# Editing an antibody against a Streptomycetaceae carrier domain protein

The target is a carrier domain-containing protein from Streptomycetaceae, or possibly one domain of it. Its sequence is: MTEDEIRAAVREVALEILELEPEELADEADLEDLGGDSIMRLELVSALQQRLGVRYTVDDEVRINSVKSAVEITQNVLAS

The site is a mostly helical surface with adjoining loops, mixing charged, polar and hydrophobic side chains.

The binder is an antibody Fv with heavy (HC) and light (LC) variable domains, starting as: VH: EVQLVESGGGLVQPGGSLRLSCAASGFTLSSYGVHWVRQAPGKGLEWVGWIYARNGRTDYADSVKGRFTISADTSKNTAYLQMNSLRAEDTAVYYCARDHLISSYWGQGTLVTVSS VL: DIQMTQSPSSLSASVGDRVTITCRASQDISIFLAWYQQKPGKAPKLLIYSTSRLQSGVPSRFSGSGSGTDFTLTISSLQPEDFATYYCQQQRDLGWTFGQGTKVEIK

In silico complex, binder last:
Amino acid sequence: MTEDEIRAAVREVALEILELEPEELADEADLEDLGGDSIMRLELVSALQQRLGVRYTVDDEVRINSVKSAVEITQNVLAS
Amino acid sequence: EVQLVESGGGLVQPGGSLRLSCAASGFTLSSYGVHWVRQAPGKGLEWVGWIYARNGRTDYADSVKGRFTISADTSKNTAYLQMNSLRAEDTAVYYCARDHLISSYWGQGTLVTVSS
Amino acid sequence: DIQMTQSPSSLSASVGDRVTITCRASQDISIFLAWYQQKPGKAPKLLIYSTSRLQSGVPSRFSGSGSGTDFTLTISSLQPEDFATYYCQQQRDLGWTFGQGTKVEIK
């Protein structure tokens, strides 16, 4: 998958979970600052695993805190 | 509107083959995981397998591994379940479903009857 | 494989009753548990995801709770349209596993 395809998938899932409009979700923004909590982070990780067919490690899961970090971590998972 | 429509079910003899189709509309099939789930008459739901068409990855339940193959034609926005070496216990309504968590989309199912 | 066990297998209830269905996983699945409703001749319908999150359009009389291995679906005041079979499903793995189902029948 290209970075743009990964970003599009991550953004779609995050917008649904956080119930945001596209313009409210900056890729660099910390999801907790956008109204996300620790439960929503778990939901995001699970949704991305199902959406992309990937498996994150526990370390990966704790590092996902923005669209940007989710994209970067997903790229690393798909490269291995 | 997101829709999944299964087709291709019917009556087939033990040892026979059948190919089911899952036509997707309202979304790009290669952007999502697609699952097959079956339900024998009067029984519960049993996961059959999944495909991620973008990278061609598949996985299967042990009960069908080696006999069933999931594939996709992204130009037709359609997934397929090829069923070979069919047995009476494969008799079921077969559903295709798009990945869930936030939203869940299931077809209405297609009946496969494996009987002499 | 993660095995899911529902209890009870069936129950009889009246309109207005509080109904409780439990689901137990063979190993820790965190919060990754969904509940489905299925009526005869229809595909399953998602009610609850992530243990306690109501799907859009699902009435607030449905609620879910639990974590780890023990989960509960509650219908606070049963309505005529709620007579159906209910399934739990684990979302921890990419390969899905369902409970055997709980049939809720009119008393």
């Amino acid at each position: 998958m290209t970075e743009d395809e990964i970003r599009a998938a991550v953004r779609e899932v995050a917008l649904e979970i956080l119930e945001l409009e596209p313009e409210e979700l900056a890729d660099e923004a910390d999801l907790e600052d956008l109204g996300g909590d620790s439960i929503m982070r778990l939901e995001l990780v699970s949704a991305l695993q199902q959406r992309l067919g990937v498996r994150y490690t526990v370390d990966d899961e704790v590092r996902i805190n923005s669209v940007k970090s989710a994209v970067e971590i997903t790229q690393n998972v798909l490269a291995s | 509107e997101v829709q999944l429509v299964e087709s291709g079910g019917g009556l087939v003899q033990p040892g026979g083959s059948l190919r089911l189709s899952c036509a997707a509309s309202g979304f790009t099939l290669s952007s999502y995981g697609v699952h097959w789930v079956r339900q024998a008459p009067g029984k519960g739901l049993e996961w059959v397998g999944w495909i991620y068409a973008r990278n061609g990855r598949t996985d299967y339940a042990d009960s069908v591994k080696g006999r069933f193959t999931i594939s996709a034609d992204t130009s037709k926005n359609t997934a397929y379940l090829q069923m070979n070496s069919l047995r009476a216990e494969d008799t079921a309504v077969y559903y295709c479903a798009r990945d869930h968590l936030i939203s869940s989309y299931w077809g209405q199912g297609t009946l496969v009857t494996v009987s002499s | 494989d993660i095995q899911m066990t529902q209890s009870p297998s069936s129950l009889s209830a009246s309109v207005g009753d509080r109904v409780t269905i439990t689901c137990r996983a063979s190993q820790d699945i965190s919060i990754f548990l969904a509940w489905y409703q299925q009526k005869p001749g229809k595909a399953p319908k998602l009610l609850i995801y992530s243990t306690s999150r109501l799907q859009s359009g699902v009435p607030s009389r449905f609620s879910g709770s639990g974590s780890g291995t023990d989960f509960t679906l509650t219908i606070s005041s049963l309505q005529p349209e709620d007579f159906a079979t209910y399934y739990c499903q684990q979302q921890r793995d990419l390969g899905w596993t369902f409970g055997q189902g709980t049939k809720v029948e009119i008393k």

Numbering is sequential along each chain and follows no antibody scheme. Each mutant is built on and compared with the best design so far, called the parent sequence. All structures and binding effects here are computed predictions, not laboratory measurements.

1. LC R53K edits a CDR-L2 arginine that forms a salt bridge with target E43. Is the predicted effect on affinity positive, negative, or null? Negative. The mutant cannot be placed reliably on the target. Lysine keeps the charge, so arginine's reach or broad hydrogen-bonding group may matter.

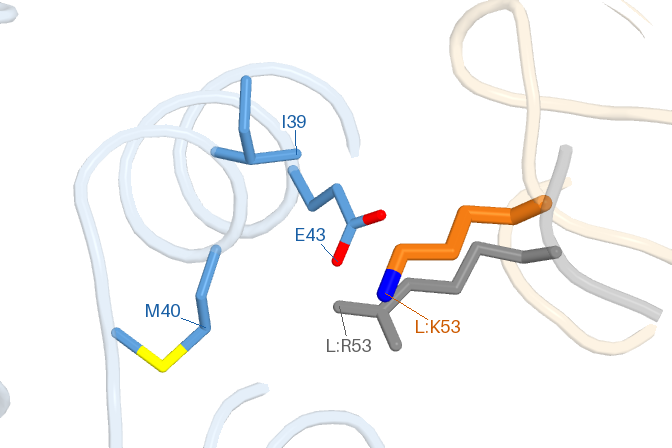
LC R53K is shown with the old side chain gray, the new one orange, and target I39, M40 and E43 blue. In every panel, a dashed line is a polar contact in that particular model; the text goes by what most predictions agree on, which may be fewer bonds.

2. HC Y52H replaces a CDR-H2 tyrosine that lies against target Q50, L52 and G53 and hydrogen-bonds to the Q50 backbone. Does it raise, lower, or preserve predicted binding? It lowers it. No dependable pose emerges, but histidine is plausibly too small to supply both the packing and the bond.

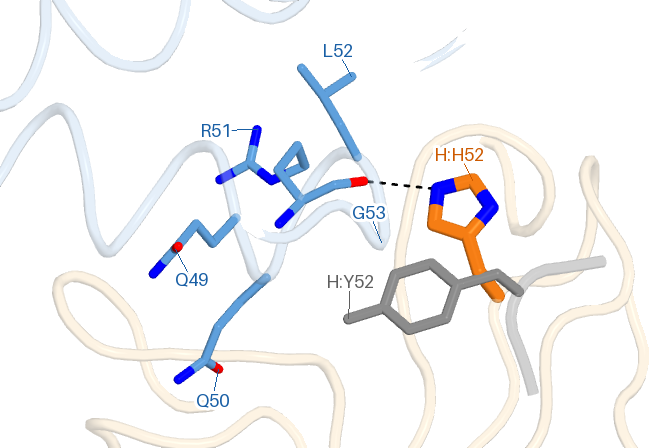
HC Y52H appears beside target Q49 through G53.

3. HC H100D changes a CDR-H3 histidine with no lasting target contact. Would the binder be expected to bind worse or better? Better, and this becomes the parent sequence. Aspartate rests against target Q50 and R51 and forms a salt bridge with R51. The charge pairing probably outweighs a lost hydrogen bond from the HC S31 backbone to that arginine.

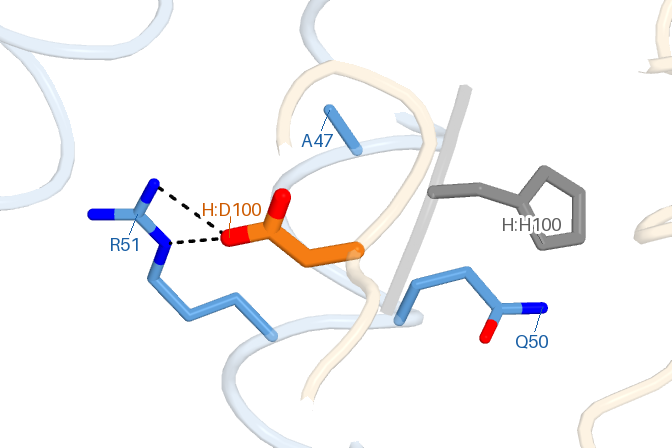
HC H100D is drawn with target A47, Q50 and R51.

4. HC S31G trims a CDR-H1 serine that only grazes target R51. Is the modelled effect on affinity positive, negative, or null? Positive, so the edit is kept. Glycine merely brushes target R51 and L52, and the contacts do not explain the gain.

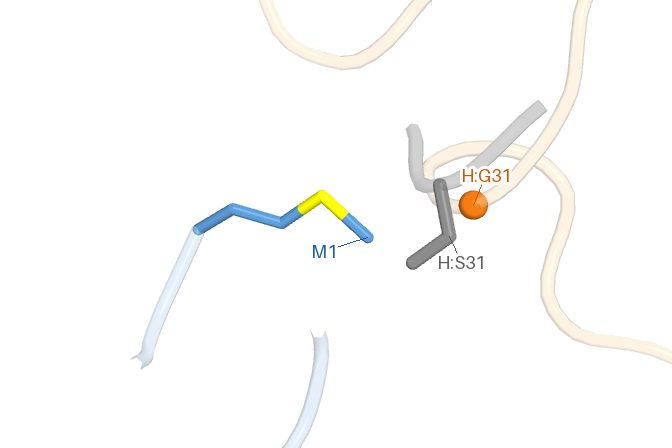
HC S31G is shown with target M1.

5. HC G33A/LC F32Y alters a CDR-H1 glycine, hydrogen-bonded backbone to backbone with target R51, and a CDR-L1 ring against target L42 and S46. Does the pair raise, lower, or preserve computed binding? It lowers it sharply. Both positions keep their contacts, and the tyrosine adds a bond to the target L42 backbone, but HC Y52 loses its hold on target Q50 and G53. Either enlargement might be displacing it.

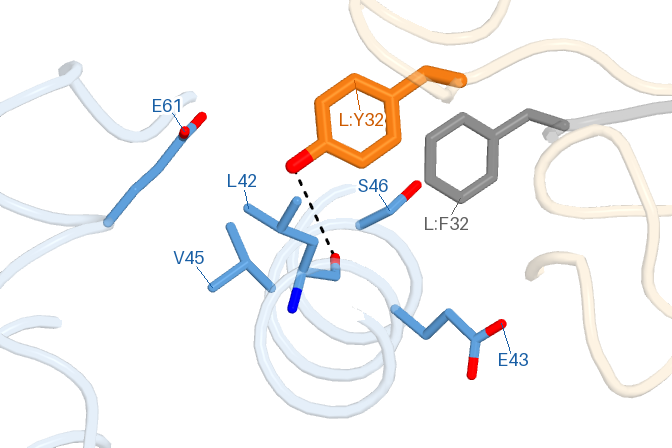
LC F32Y appears with target L42, E43, V45, S46 and E61.

6. HC V34M lengthens a CDR-H1 residue that has no stable contact with the target. Would predicted binding be worse or better? Worse. Methionine makes none either, while HC L101 leaves target A47 and LC I31 and S50 lose interactions with target E43. Changed internal packing may move the loops, at a cost that a new salt bridge from LC R92 to target E61 does not repay.

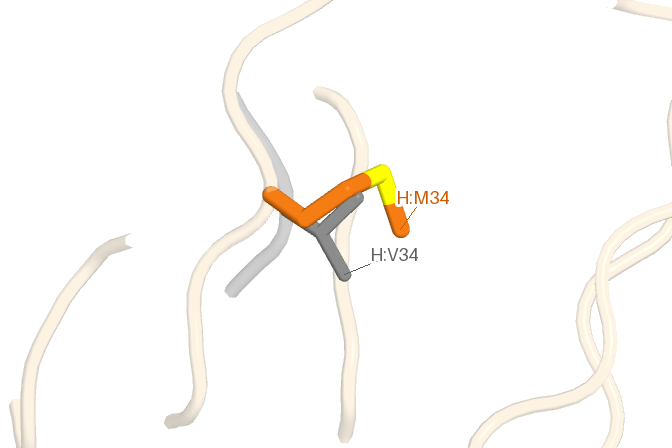
HC V34M is shown with no target residue near enough to draw.

7. LC L94F replaces a CDR-L3 leucine nestled against target Q50 and G53. Is the expected effect on affinity positive, negative, or null? Strongly negative. The mutant has no trustworthy pose, perhaps because a rigid ring cannot fit where leucine does.

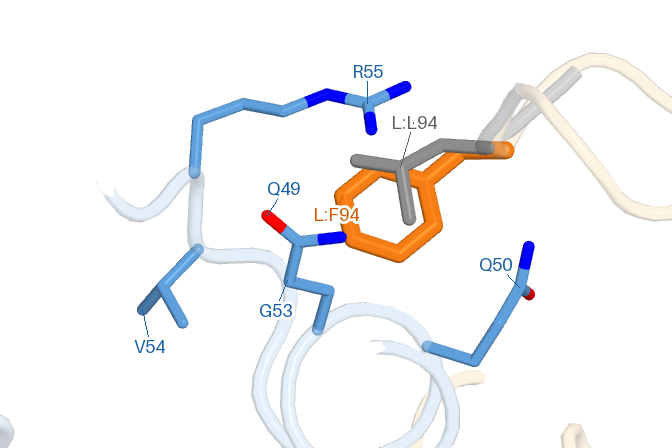
LC L94F is laid onto the parent sequence's pose, beside target Q49, Q50, G53, V54 and R55.

8. HC R54Y edits a CDR-H2 arginine that touches target M1 and hydrogen-bonds to the target L52 backbone. Does it raise, lower, or preserve modelled binding? It raises it, and the edit is carried forward. Tyrosine keeps those interactions and also reaches target L78, while HC Y32 gains a hydrogen bond to target R51. A ring likely suits the hydrophobic methionine and leucine better than a charge does.

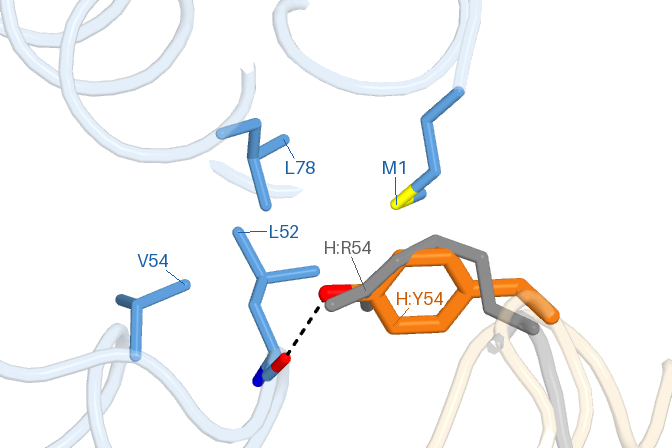
HC R54Y is drawn with target M1, L52, V54 and L78.

9. LC R92T shortens a CDR-L3 arginine with no persistent target contact in the parent sequence. Would computed binding be worse or better? Neither, and the edit is not kept. Threonine also stays out of contact, suggesting that this side chain contributes little.

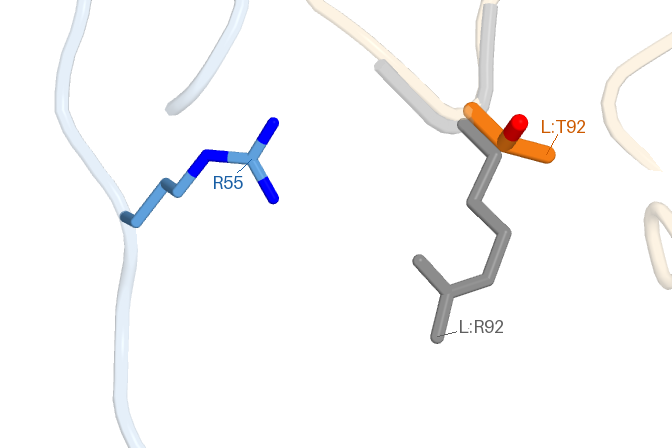
LC R92T appears with target R55.

10. HC D100R reverses the charge paired with target R51. Is the predicted effect on affinity positive, negative, or null? Negative, by a wide margin. The arginine pairs with target E16 instead, and hydrogen bonds from HC Y32, G33 and Y52 to the target's Q50–R51 segment disappear. Repulsion from target R51 probably unsettles this network.

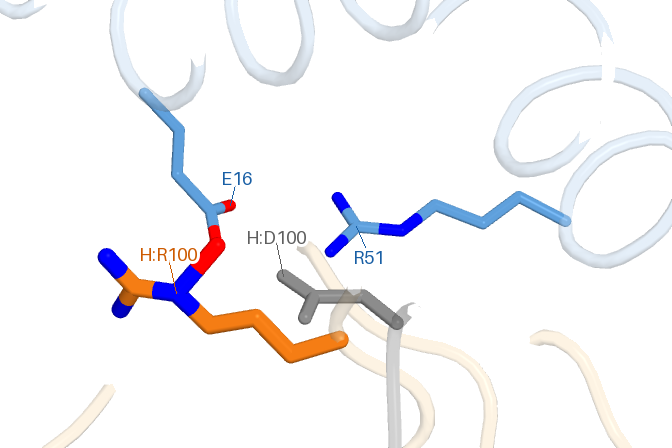
HC D100R is shown with target E16 and R51, the old binder laid onto the new pose.

11. HC I102Y enlarges a CDR-H3 isoleucine seated against target V13, E16 and I17. Does it raise, lower, or preserve expected binding? It lowers it greatly. The binder shifts, the tyrosine lands on target S46, and HC Y32 and G33 trade target R51 for Q50. The original patch seems to need a compact hydrophobic side chain.

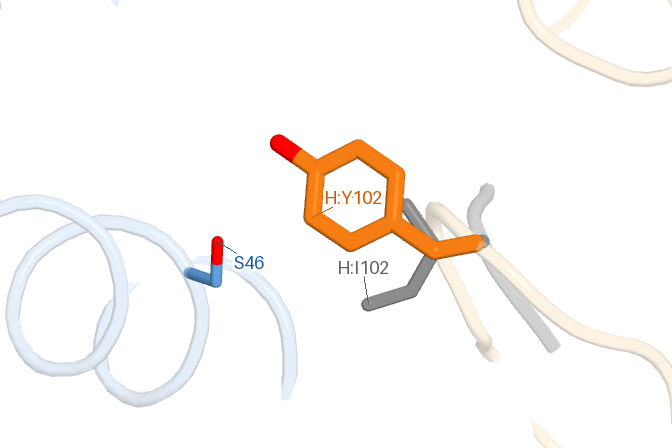
HC I102Y is shown with target S46, the old binder overlaid on the new pose.

12. HC Y54R/D100R replaces the tyrosine on target M1 and L78 and the aspartate paired with target R51. Would modelled binding be worse or better? Far worse. No reliable pose is found. Each arginine also fares worse in a separate comparison, so both may contribute.

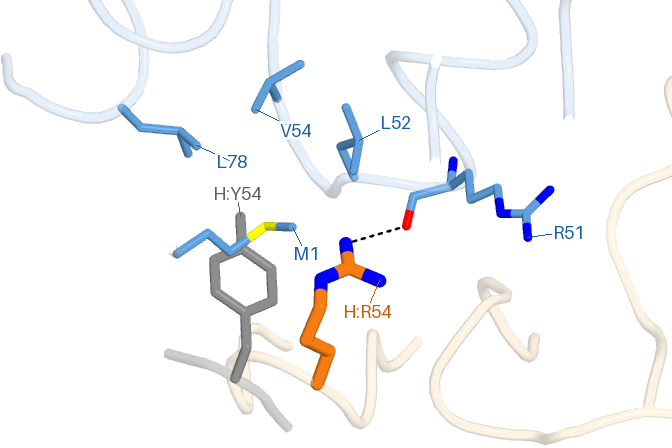
HC Y54R appears with target M1, R51, L52, V54 and L78.

13. HC G31W/LC R53F changes the glycine skimming target R51 and L52 and the arginine bonded to target E43 and the I17 backbone. Is the computed effect on affinity positive, negative, or null? Negative. Tryptophan meets target M1 and E5, its backbone bonding to target R51 as HC G33 lets go. Phenylalanine lies on target I39 and E43 but cannot form a salt bridge. That loss is a plausible cause, though neither edit is tested alone.

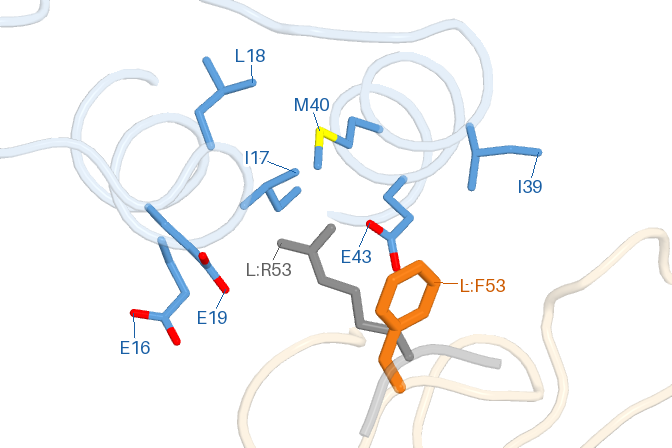
LC R53F is drawn with target residues including I17, E19, I39 and E43.

14. HC Y52P removes the ring spanning target Q50 through G53 and its bond to the Q50 backbone. Does it raise, lower, or preserve predicted binding? It lowers it. Proline touches only target G53. HC W50 and A53 pick up contacts, but HC Y32, G33 and Y54 lose hydrogen bonds, suggesting that the tyrosine also helps position its neighbors.

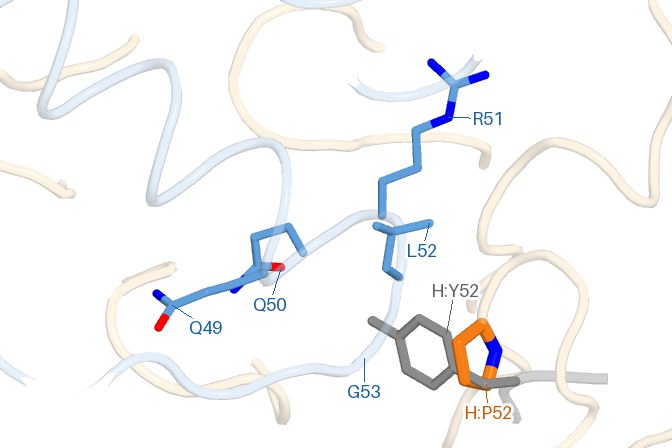
HC Y52P is shown beside target Q49 through G53.

15. LC Q91N shortens a CDR-L3 residue whose backbone hydrogen-bonds to target Q50. Would expected binding be worse or better? About the same, so the parent sequence stands. The bond persists, presumably because it does not depend on side-chain length.

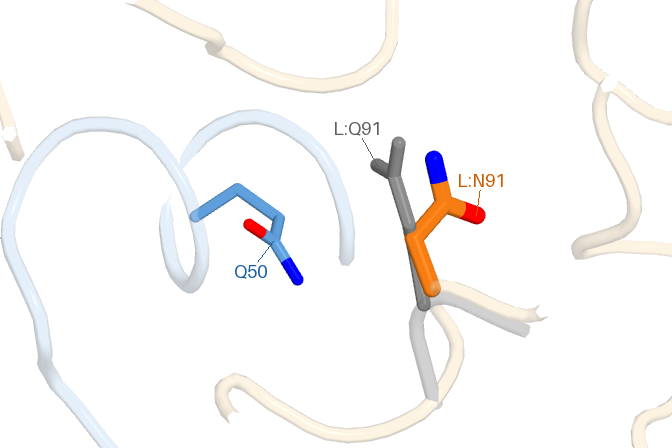
LC Q91N appears with target Q50.

16. HC Y52P/D100L replaces both the ring along target Q50 through G53 and the acidic partner of target R51. Is the modelled effect on affinity positive, negative, or null? Strongly negative. Proline touches target L52 and G53, while leucine finds no stable contact. The drop exceeds that of HC Y52P alone, probably reflecting the missing salt bridge.

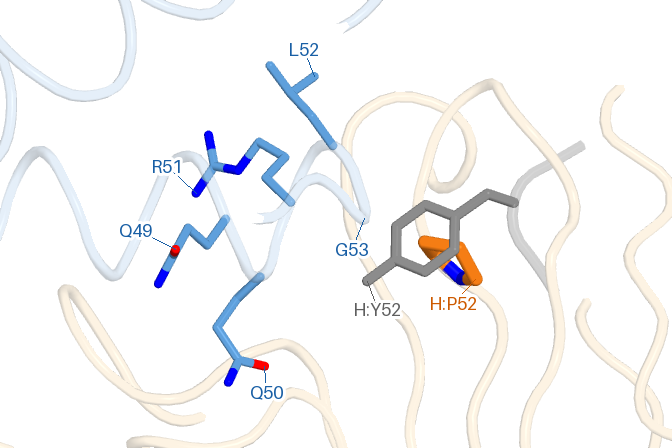
The HC Y52P edit of this pair is drawn with target Q49 through G53.

17. HC D99L/LC W96F changes a CDR-H3 aspartate that grazes target Q50 and a CDR-L3 tryptophan hydrogen-bonded to it. Does the pair raise, lower, or preserve computed binding? It raises it, and both edits are kept. Leucine has no regular target contact, but phenylalanine and HC D100 pack against target Q50, and the HC L101 backbone bonds to it. A better fit around this glutamine may offset the bonds that HC Y32 and G33 lose to target R51. Neither edit can be credited separately.

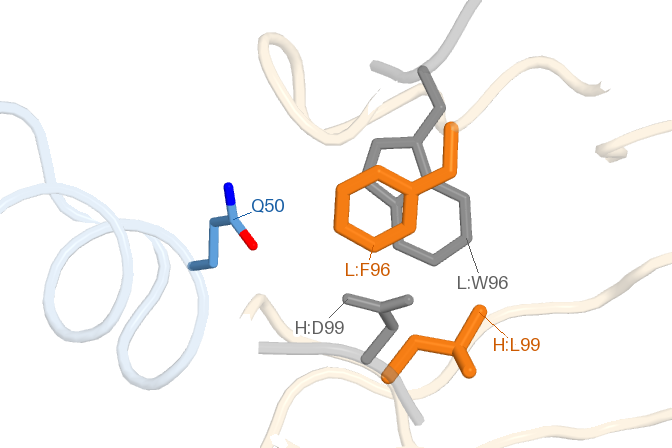
HC D99L/LC W96F is shown with target Q50.

18. LC I31V/Y49E edits a CDR-L1 isoleucine touching target E43 and a framework tyrosine that rests on and hydrogen-bonds to target E16. Would predicted binding be worse or better? Much worse. The mutant has no convincing pose. Repulsion between the new glutamate and target E16 is a reasonable guess, but the valine may share the blame.

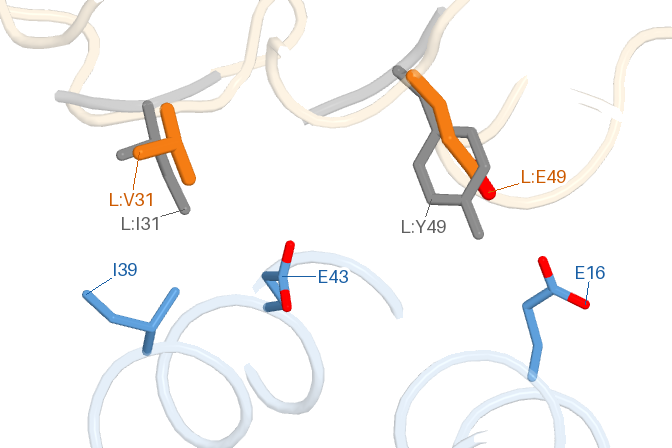
LC I31V/Y49E is laid onto the parent sequence's pose, beside target E16, I39 and E43.

The best design carries HC S31G/R54Y/D99L/H100D and LC W96F. Its interface is modelled with confidence, and it is predicted to bind far better than the starting antibody. Its sequence is: VH: EVQLVESGGGLVQPGGSLRLSCAASGFTLSGYGVHWVRQAPGKGLEWVGWIYAYNGRTDYADSVKGRFTISADTSKNTAYLQMNSLRAEDTAVYYCARLDLISSYWGQGTLVTVSS VL: DIQMTQSPSSLSASVGDRVTITCRASQDISIFLAWYQQKPGKAPKLLIYSTSRLQSGVPSRFSGSGSGTDFTLTISSLQPEDFATYYCQQQRDLGFTFGQGTKVEIK

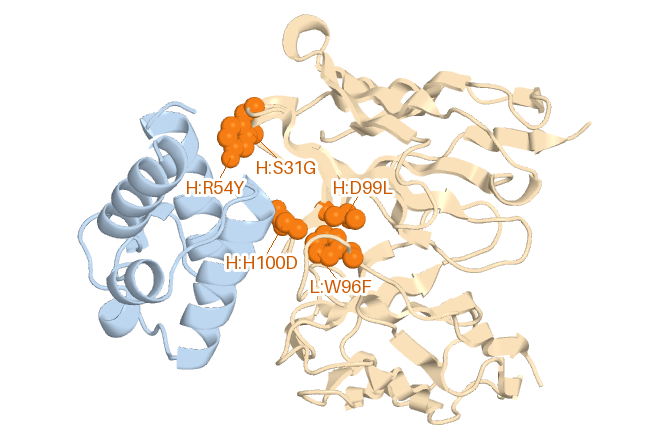
The final complex shows the target in pale blue and the binder in pale orange, with side chains that differ from the start as orange spheres.

The predictions favor a binder centered on target Q50 and R51. They prefer aspartate at HC 100 to pair with that arginine, tyrosine at HC 52 to cover the helix end, and tyrosine at HC 54 to reach target M1 and L78. Around target Q50 they favor leucine at LC 94 and the combination of HC L99 with LC F96. Glycine is preferred to serine at HC 31, for unclear reasons.

Elsewhere, the favored design sets a compact hydrophobic HC I102 against target V13 and I17, and meets the acidic residues with hydrogen-bond donors: LC R53 for target E19 and E43, and LC Y49 for target E16. The predictions argue against positive charge at HC 100, aromatic rings at HC 102 or LC 94, methionine at HC 34, lysine at LC 53 and, less certainly, an acid facing target E16.